The starting design is an 89-residue minibinder set against a bacterial four helix bundle protein.

Target sequence: MRNFRELEIWQLGMQLAIKIYPLTEDWPQVHLFRLTAQILGASSAVPTNIAEGCGRSSDRDFKRYLEYALGEAFETETQVLLAFSYKLLTENEKDELIEDLHLLQRKINAFIQAIK

Starting binder sequence: MSEGERLFFRLVLALRAGDAEGAIEVIEKLKEVEEDKAEALEEAKELLEEGAGGELSEEEKYKRYVEAMKIVMKIFISFMVEEYEEAQQ

This is the structural model for those sequences.
């Protein structure tokens, strides 16, 4: 089993989740609590799936969890773009998160391709 | 991975999946392992249980689910920041 704490993809996923959570704290609840739930769920699931994959005994299972993490990273990007369109993020916040997400997505995909 | 870490990961994934009953079950176990977080975890559980009660509109149930998720995410992030900082040393 791998120590997930040492993986760059886990560290980047955690950095992303840490950045996103406080941005959502003051979002309006009436119309946008569904978006809040989607972005918090997706962004936290990225590092969580990576960590779960590290606990698996086979490379096939590890790869599957990394594929889940990649999917969550794409979902997080979609939710960031929606949040920006609703004026919930500044342009600078959106640009920084998107840059982080694209790096994370590329790194996860490269890691998946290296297994097997 | 510690029992607390495993339970936190299970909780995050249960909430991501919309599995309120699974989340409640994990919270009960997590409260015993993470005593200093038990009060906040109990609040999240109560919110999830109110949503399951059947007297609320779907919107009101979902709002409670979101509030529970926010509590859990606050705890999760503080816990994982410690793990992240240890990995950087």

All structures and changes in binding described here come from computation, not from experiment.

Two binder helices lie across the target. On helix 1, F9, V12 and L13 gather around target T48, while E5 and R16 form salt bridges with target R5 and E72, respectively. Helix 4 runs from target F33, past Y21, to W10 and R5. Each variant is made from the best design so far, called the reference, and compared with it. Swaps always name binder residues.

## Variant 1

Q: What does R16→Y/E83→A do? R16 lies over target G41 and A42, hydrogen-bonds to Q38 and pairs with E72. Binder E83 pairs with target R5.

A: It brings a large predicted loss. Tyrosine covers target G41, A42 and A45 and hydrogen-bonds to E72 and E75, while alanine hardly reaches R5. Removing the salt bridges is the likely cost, though the swaps cannot be judged separately.

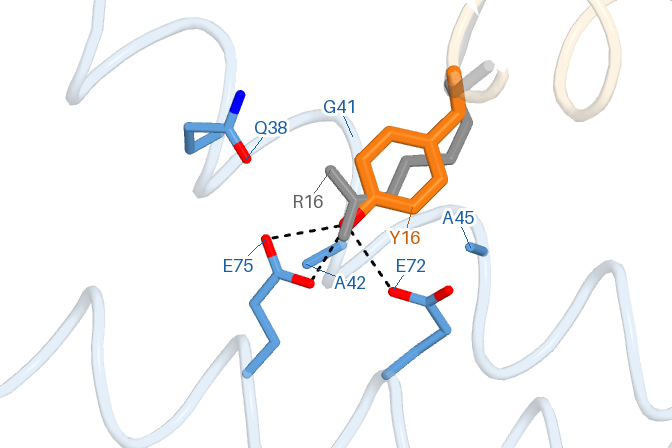
R16→Y, with the old side chain gray, the new one orange, and target Q38, G41, A42, A45, E72 and E75 blue. Each close-up shows one of several predicted models, with close polar atoms joined by dashes; the text follows the consensus of the predictions, so the two can differ.

## Variant 2

Q: Binder E35, in helix 3, has no lasting contact with the target. How does E35→P fare?

A: Predicted binding is essentially unchanged, and the reference stays. Proline also sits clear of the target. It can disrupt helices but seems tolerated here.

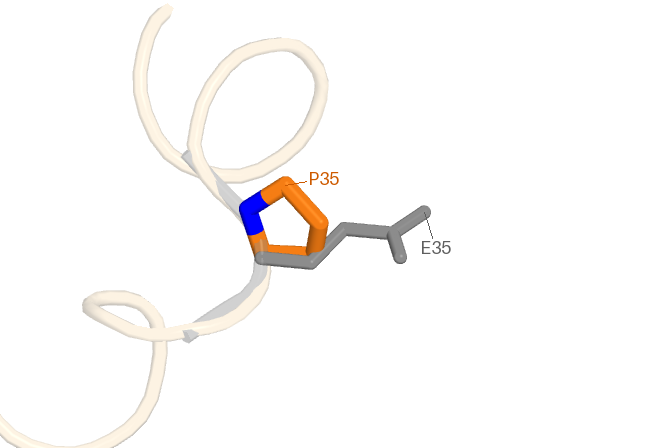
E35→P, with no target residue near enough to draw.

## Variant 3

Q: What follows from M69→D/I77→V? M69 rests on target A37, and I77 against target A17, I18 and Y21.

A: The predicted loss is large. Aspartate only grazes target A37, and valine keeps just Y21. Shorter side chains, one of them charged, probably suit this largely nonpolar surface poorly.

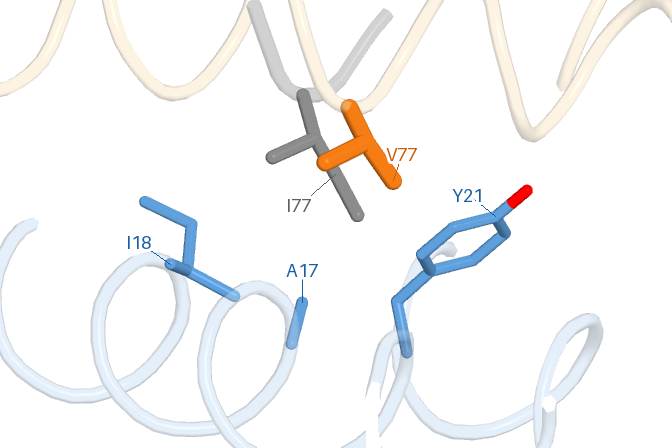
I77→V beside target A17, I18 and Y21.

## Variant 4

Q: Binder M73 touches target Y21 and S44, and binder E83 pairs with target R5. What about M73→S/E83→W?

A: A loss is predicted. Serine retains target Y21 but not S44, and tryptophan meets W10 in place of R5. The new aromatic contact may not repay the reduced packing and missing salt bridge.

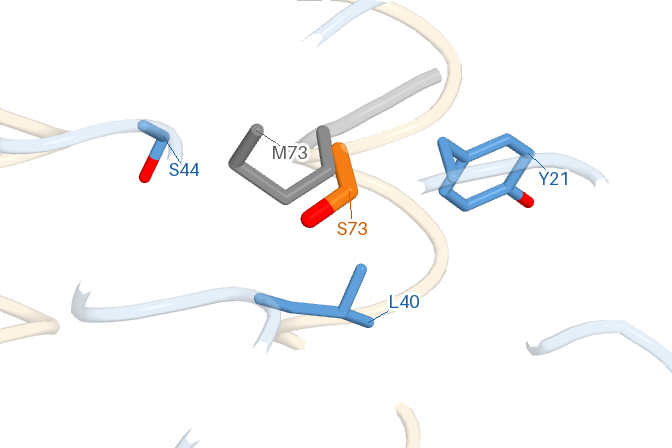
M73→S near target Y21, L40 and S44.

## Variant 5

Q: How does E5→S/E59→G/K74→F/E83→R compare? E5 and E83 both pair with target R5, E59 touches target F33, and K74 touches target Y21.

A: It gives a predicted loss. Serine lets go of the target, glycine scarcely meets F33, and phenylalanine stays on Y21. Target R5 loses its acidic partners and has an arginine close by, so charge repulsion plausibly contributes.

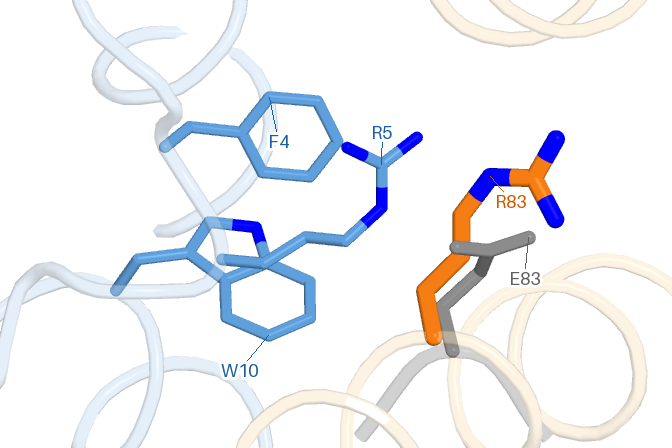
E83→R with target F4, R5 and W10.

## Variant 6

Q: What happens with F9→Q/R10→K/E59→K/K74→R? F9 sits among target F4, T48 and A51, and R10 brushes target E52. E59 and K74 meet target F33 and Y21, respectively.

A: The result is a predicted loss. Glutamine keeps only target T48, neither new lysine holds a contact, and arginine remains on Y21. Binder V12 also leaves target S44 and T48, and binder E5 loses its salt bridge. Despite new contacts elsewhere, helix 1 may sit less well without the ring at position 9.

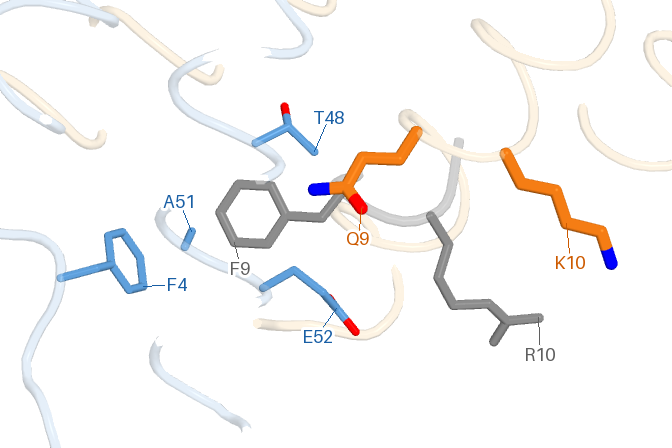
F9→Q/R10→K near target F4, T48, A51 and E52.

## Variant 7

Q: What does F9→Y/R16→A/K70→R/E83→Q yield? F9 touches target F4, T48 and A51, while R16 and E83 pair with target E72 and R5. K70 skims target Y21, Q29 and L40.

A: A large loss is predicted. The binder cannot be placed reliably, so its new contacts are unknown. Removing the charge pairs is one possible cause.

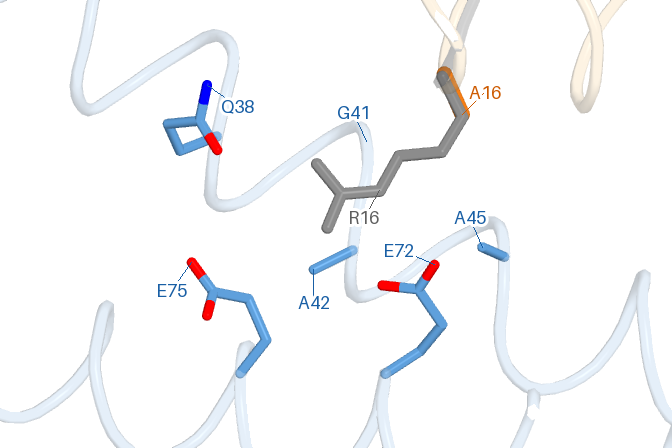
R16→A, overlaid on the reference's pose, with target Q38, G41, A42, A45, E72 and E75.

## Variant 8

Q: And F9→L/L13→M/R16→Q/A87→V? F9 and L13 flank target T48, R16 reaches target Q38 and E72, and A87 touches target R5.

A: This is a large predicted loss, with no dependable binding arrangement. Glutamine cannot supply arginine's charge, which may matter, but the other swaps could share the blame.

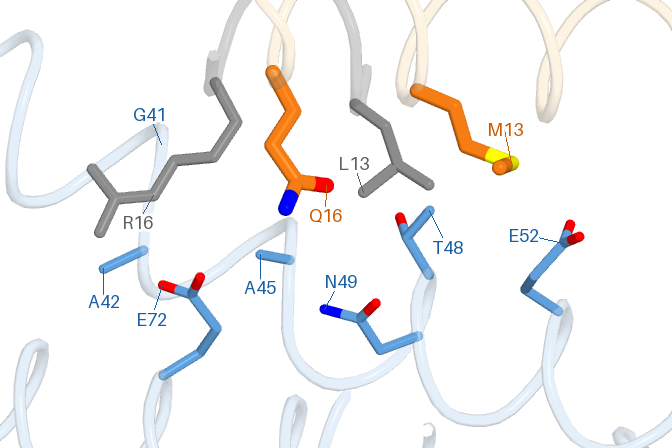
R16→Q/L13→M with target G41, A42, A45, T48, N49, E52 and E72.

## Variant 9

Q: Binder Y84, late in helix 4, touches target W10, Q11 and Q15 and hydrogen-bonds to Q15. What does Y84→V do?

A: It gives a predicted gain and becomes the reference. Valine touches only target W10, while binder F76 now meets target M14. The helix may settle differently, but the contacts do not clearly explain the gain.

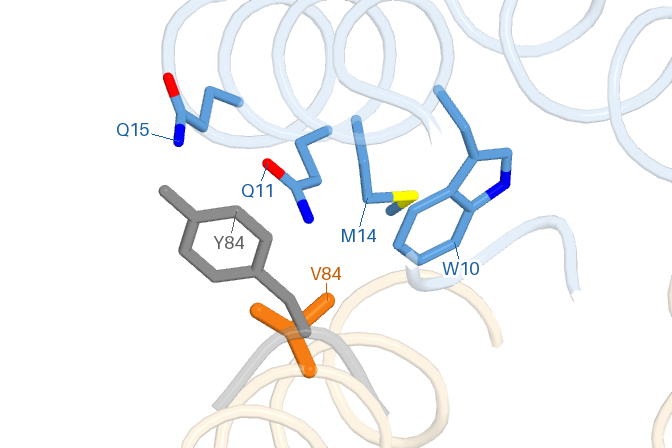
Y84→V beside target W10, Q11, M14 and Q15.

## Variant 10

Q: In this reference, L13 on binder helix 1 touches target T48. How does L13→F fare?

A: The prediction is a large loss. Phenylalanine reaches target T48, N49 and E52, so it touches more of the surface. These contacts leave the loss unexplained.

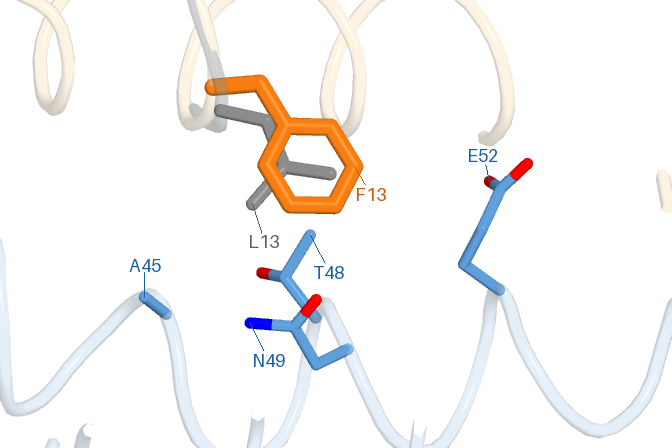
L13→F with target A45, T48, N49 and E52.

## Variant 11

Q: What comes of F9→R/R16→K? F9 now touches target F4, T48, A51 and E52. R16 covers target G41 and A42 and bonds to Q38 and E72.

A: A large predicted loss follows. Arginine pairs with target E52 but leaves F4, and lysine pairs with E72 and E75 but drops the Q38 hydrogen bond. Added salt bridges apparently cannot replace what is given up, though neither swap is isolated.

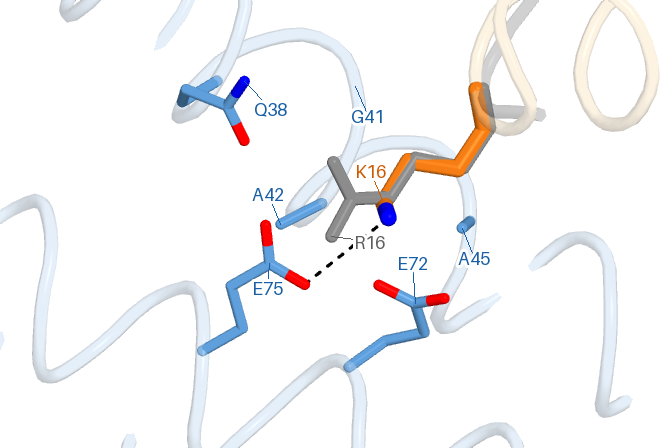
R16→K among target Q38, G41, A42, A45, E72 and E75.

## Variant 12

Q: How does E5→D/L13→F/Y65→F/M73→V compare? E5 pairs with target R5, L13 touches target T48, Y65 has no regular partner, and M73 meets target Y21 and S44.

A: A gain is predicted, and all four swaps join V84 in the reference. Aspartate keeps the salt bridge and adds target F4. Binder F13 reaches target T48, N49 and E52, while binder F65 stays out of contact. Valine touches target Y21 and L40, and nearby helix 4 residues pick up target T36 and G41.

The compact valine may let that helix sit closer, but no single swap can take the credit. Since L13→F alone gives a large predicted loss with the same partners, its effect seems to depend on, or be outweighed by, the other swaps.

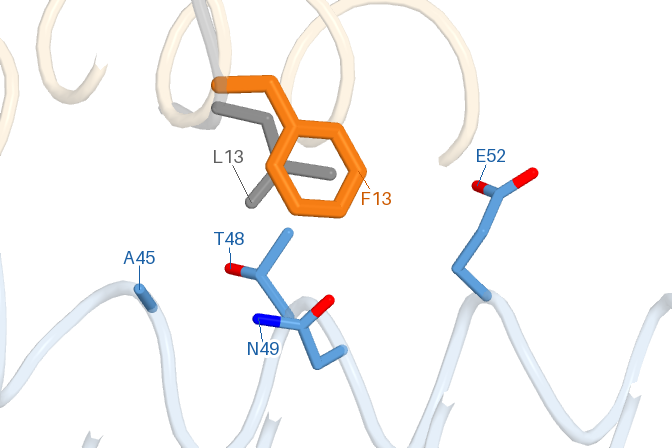
L13→F in this variant, beside target A45, T48, N49 and E52.

## Variant 13

Q: What about M1→Y/F13→V/R16→V/V84→T? M1, in the binder's opening loop, touches target F4. F13 meets target T48, N49 and E52, R16 bonds to target Q38 and E72, and V84 rests on target W10.

A: The predicted loss is large. The binder's position is too uncertain to read contacts from. Replacing R16 is again a suspect, and again other swaps accompany it.

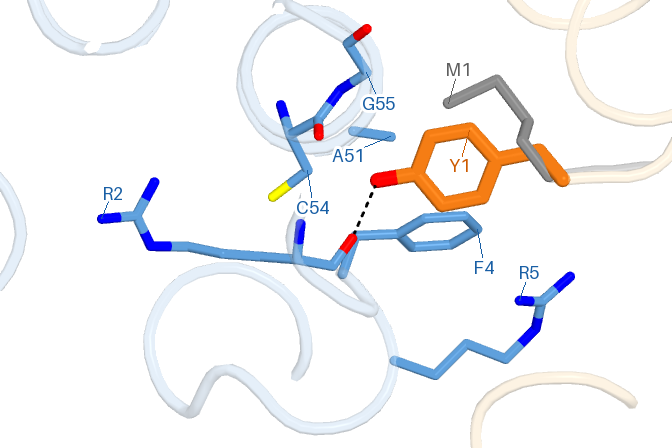
M1→Y near target R2, F4, R5, A51, C54 and G55.

## Variant 14

Q: On binder helix 4, S78 has no persistent contact and V84 touches target W10. What does S78→E/V84→Y bring?

A: It brings a predicted gain, and both swaps carry forward. Glutamate stays off the target, and binder E83 no longer lies against target R5. The restored tyrosine meets target R5 and W10, without its original Q11 and Q15 contacts. Tyrosine may suit the altered setting, or glutamate may help indirectly by favoring a helix.

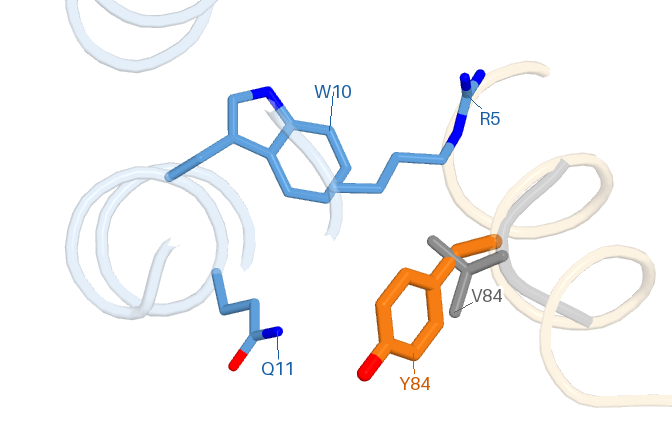
V84→Y with target R5, W10 and Q11.

## Variant 15

Q: Binder F79, on helix 4, does not consistently touch the target. What is the effect of F79→H?

A: Predicted binding stays about level, and the swap is not kept. Histidine likewise finds no partner, which probably explains the tolerance, although some contacts shift elsewhere.

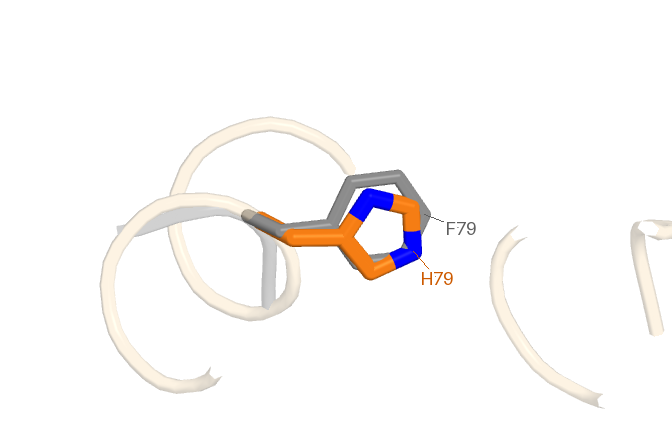
F79→H, with no target residue close enough to show.

## Variant 16

Q: Binder K74, on helix 4, lies against target Y21. How does K74→Y fare?

A: It produces a large predicted loss. Tyrosine still touches target Y21, while binder Y84 trades target R5 for Q11. The contacts offer no clear cause. Lysine's slim, flexible chain may fit best, consistent with the predicted losses of variants carrying phenylalanine or arginine here.

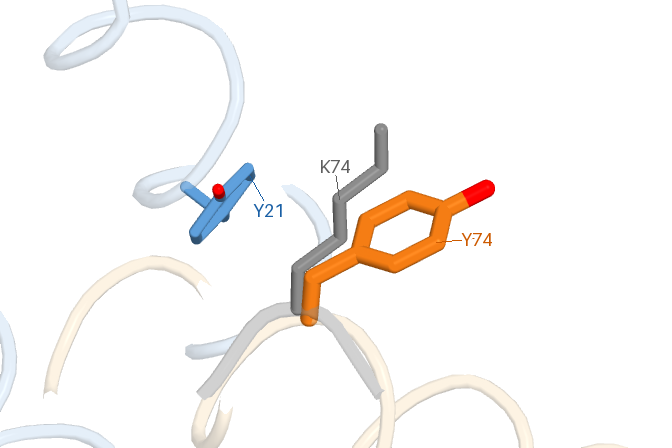
K74→Y beside target Y21.

## Variant 17

Q: Binder I75, also on helix 4, has no stable target contact. What does I75→L do?

A: It makes little predicted difference, so the reference stands. Leucine stays off the interface too, and the similar side chain seems tolerated, though binder I77 loses touch with target A17.

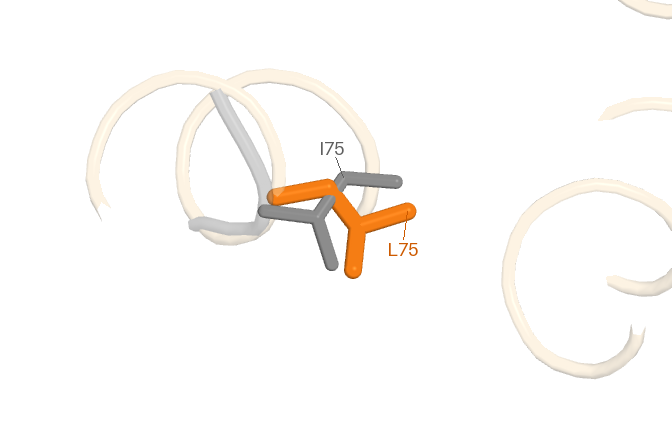
I75→L, with no target residue within drawing range.

## The resulting design

The best design is variant 14, a large predicted gain over the start, with a confidently modelled interface. It carries E5→D/L13→F/Y65→F/M73→V/S78→E, and position 84 is back to tyrosine.

Final binder sequence: MSEGDRLFFRLVFALRAGDAEGAIEVIEKLKEVEEDKAEALEEAKELLEEGAGGELSEEEKYKRFVEAMKIVVKIFIEFMVEEYEEAQQ

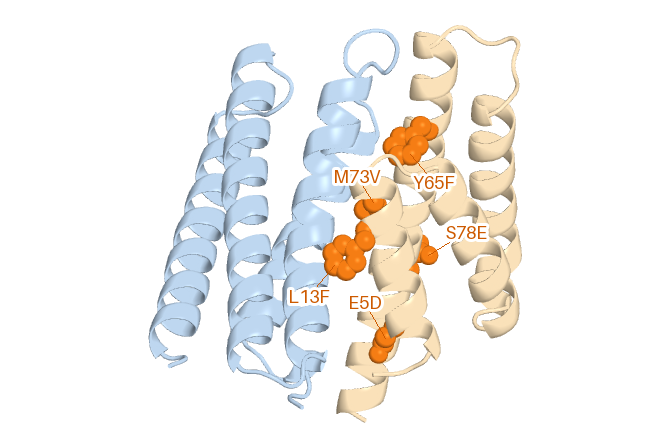
The final complex, with the target pale blue, the binder pale orange, and side chains that differ from the start as orange spheres.

## What this target wants

On binder helix 1, the predictions favor arginine at 16, stretching over target G41 and A42 and bonding to Q38 and E72. Every variant replacing it shows a large predicted loss, though always alongside other swaps. They also favor phenylalanine at 9, against target F4, T48 and A51, and an acidic residue at 5, facing target R5. Phenylalanine at 13 is supported only with its companion swaps.

On helix 4, the favored design lays nonpolar V66, M69, V73, F76, I77, M80 and V81 along the target from F33 and A37, past Y21, to M14 and W10. Lysine is preferred at 74. Position 84 meets target W10 with valine or tyrosine, depending on the rest of the binder. Positions 35, 75 and 79, off the interface, tolerate the swaps tried.

The predictions argue against tyrosine at 74 and, from combined swaps, against small polar residues at 69 and 73 or a positive charge beside target R5. Extra contacts or salt bridges alone do not ensure a predicted gain.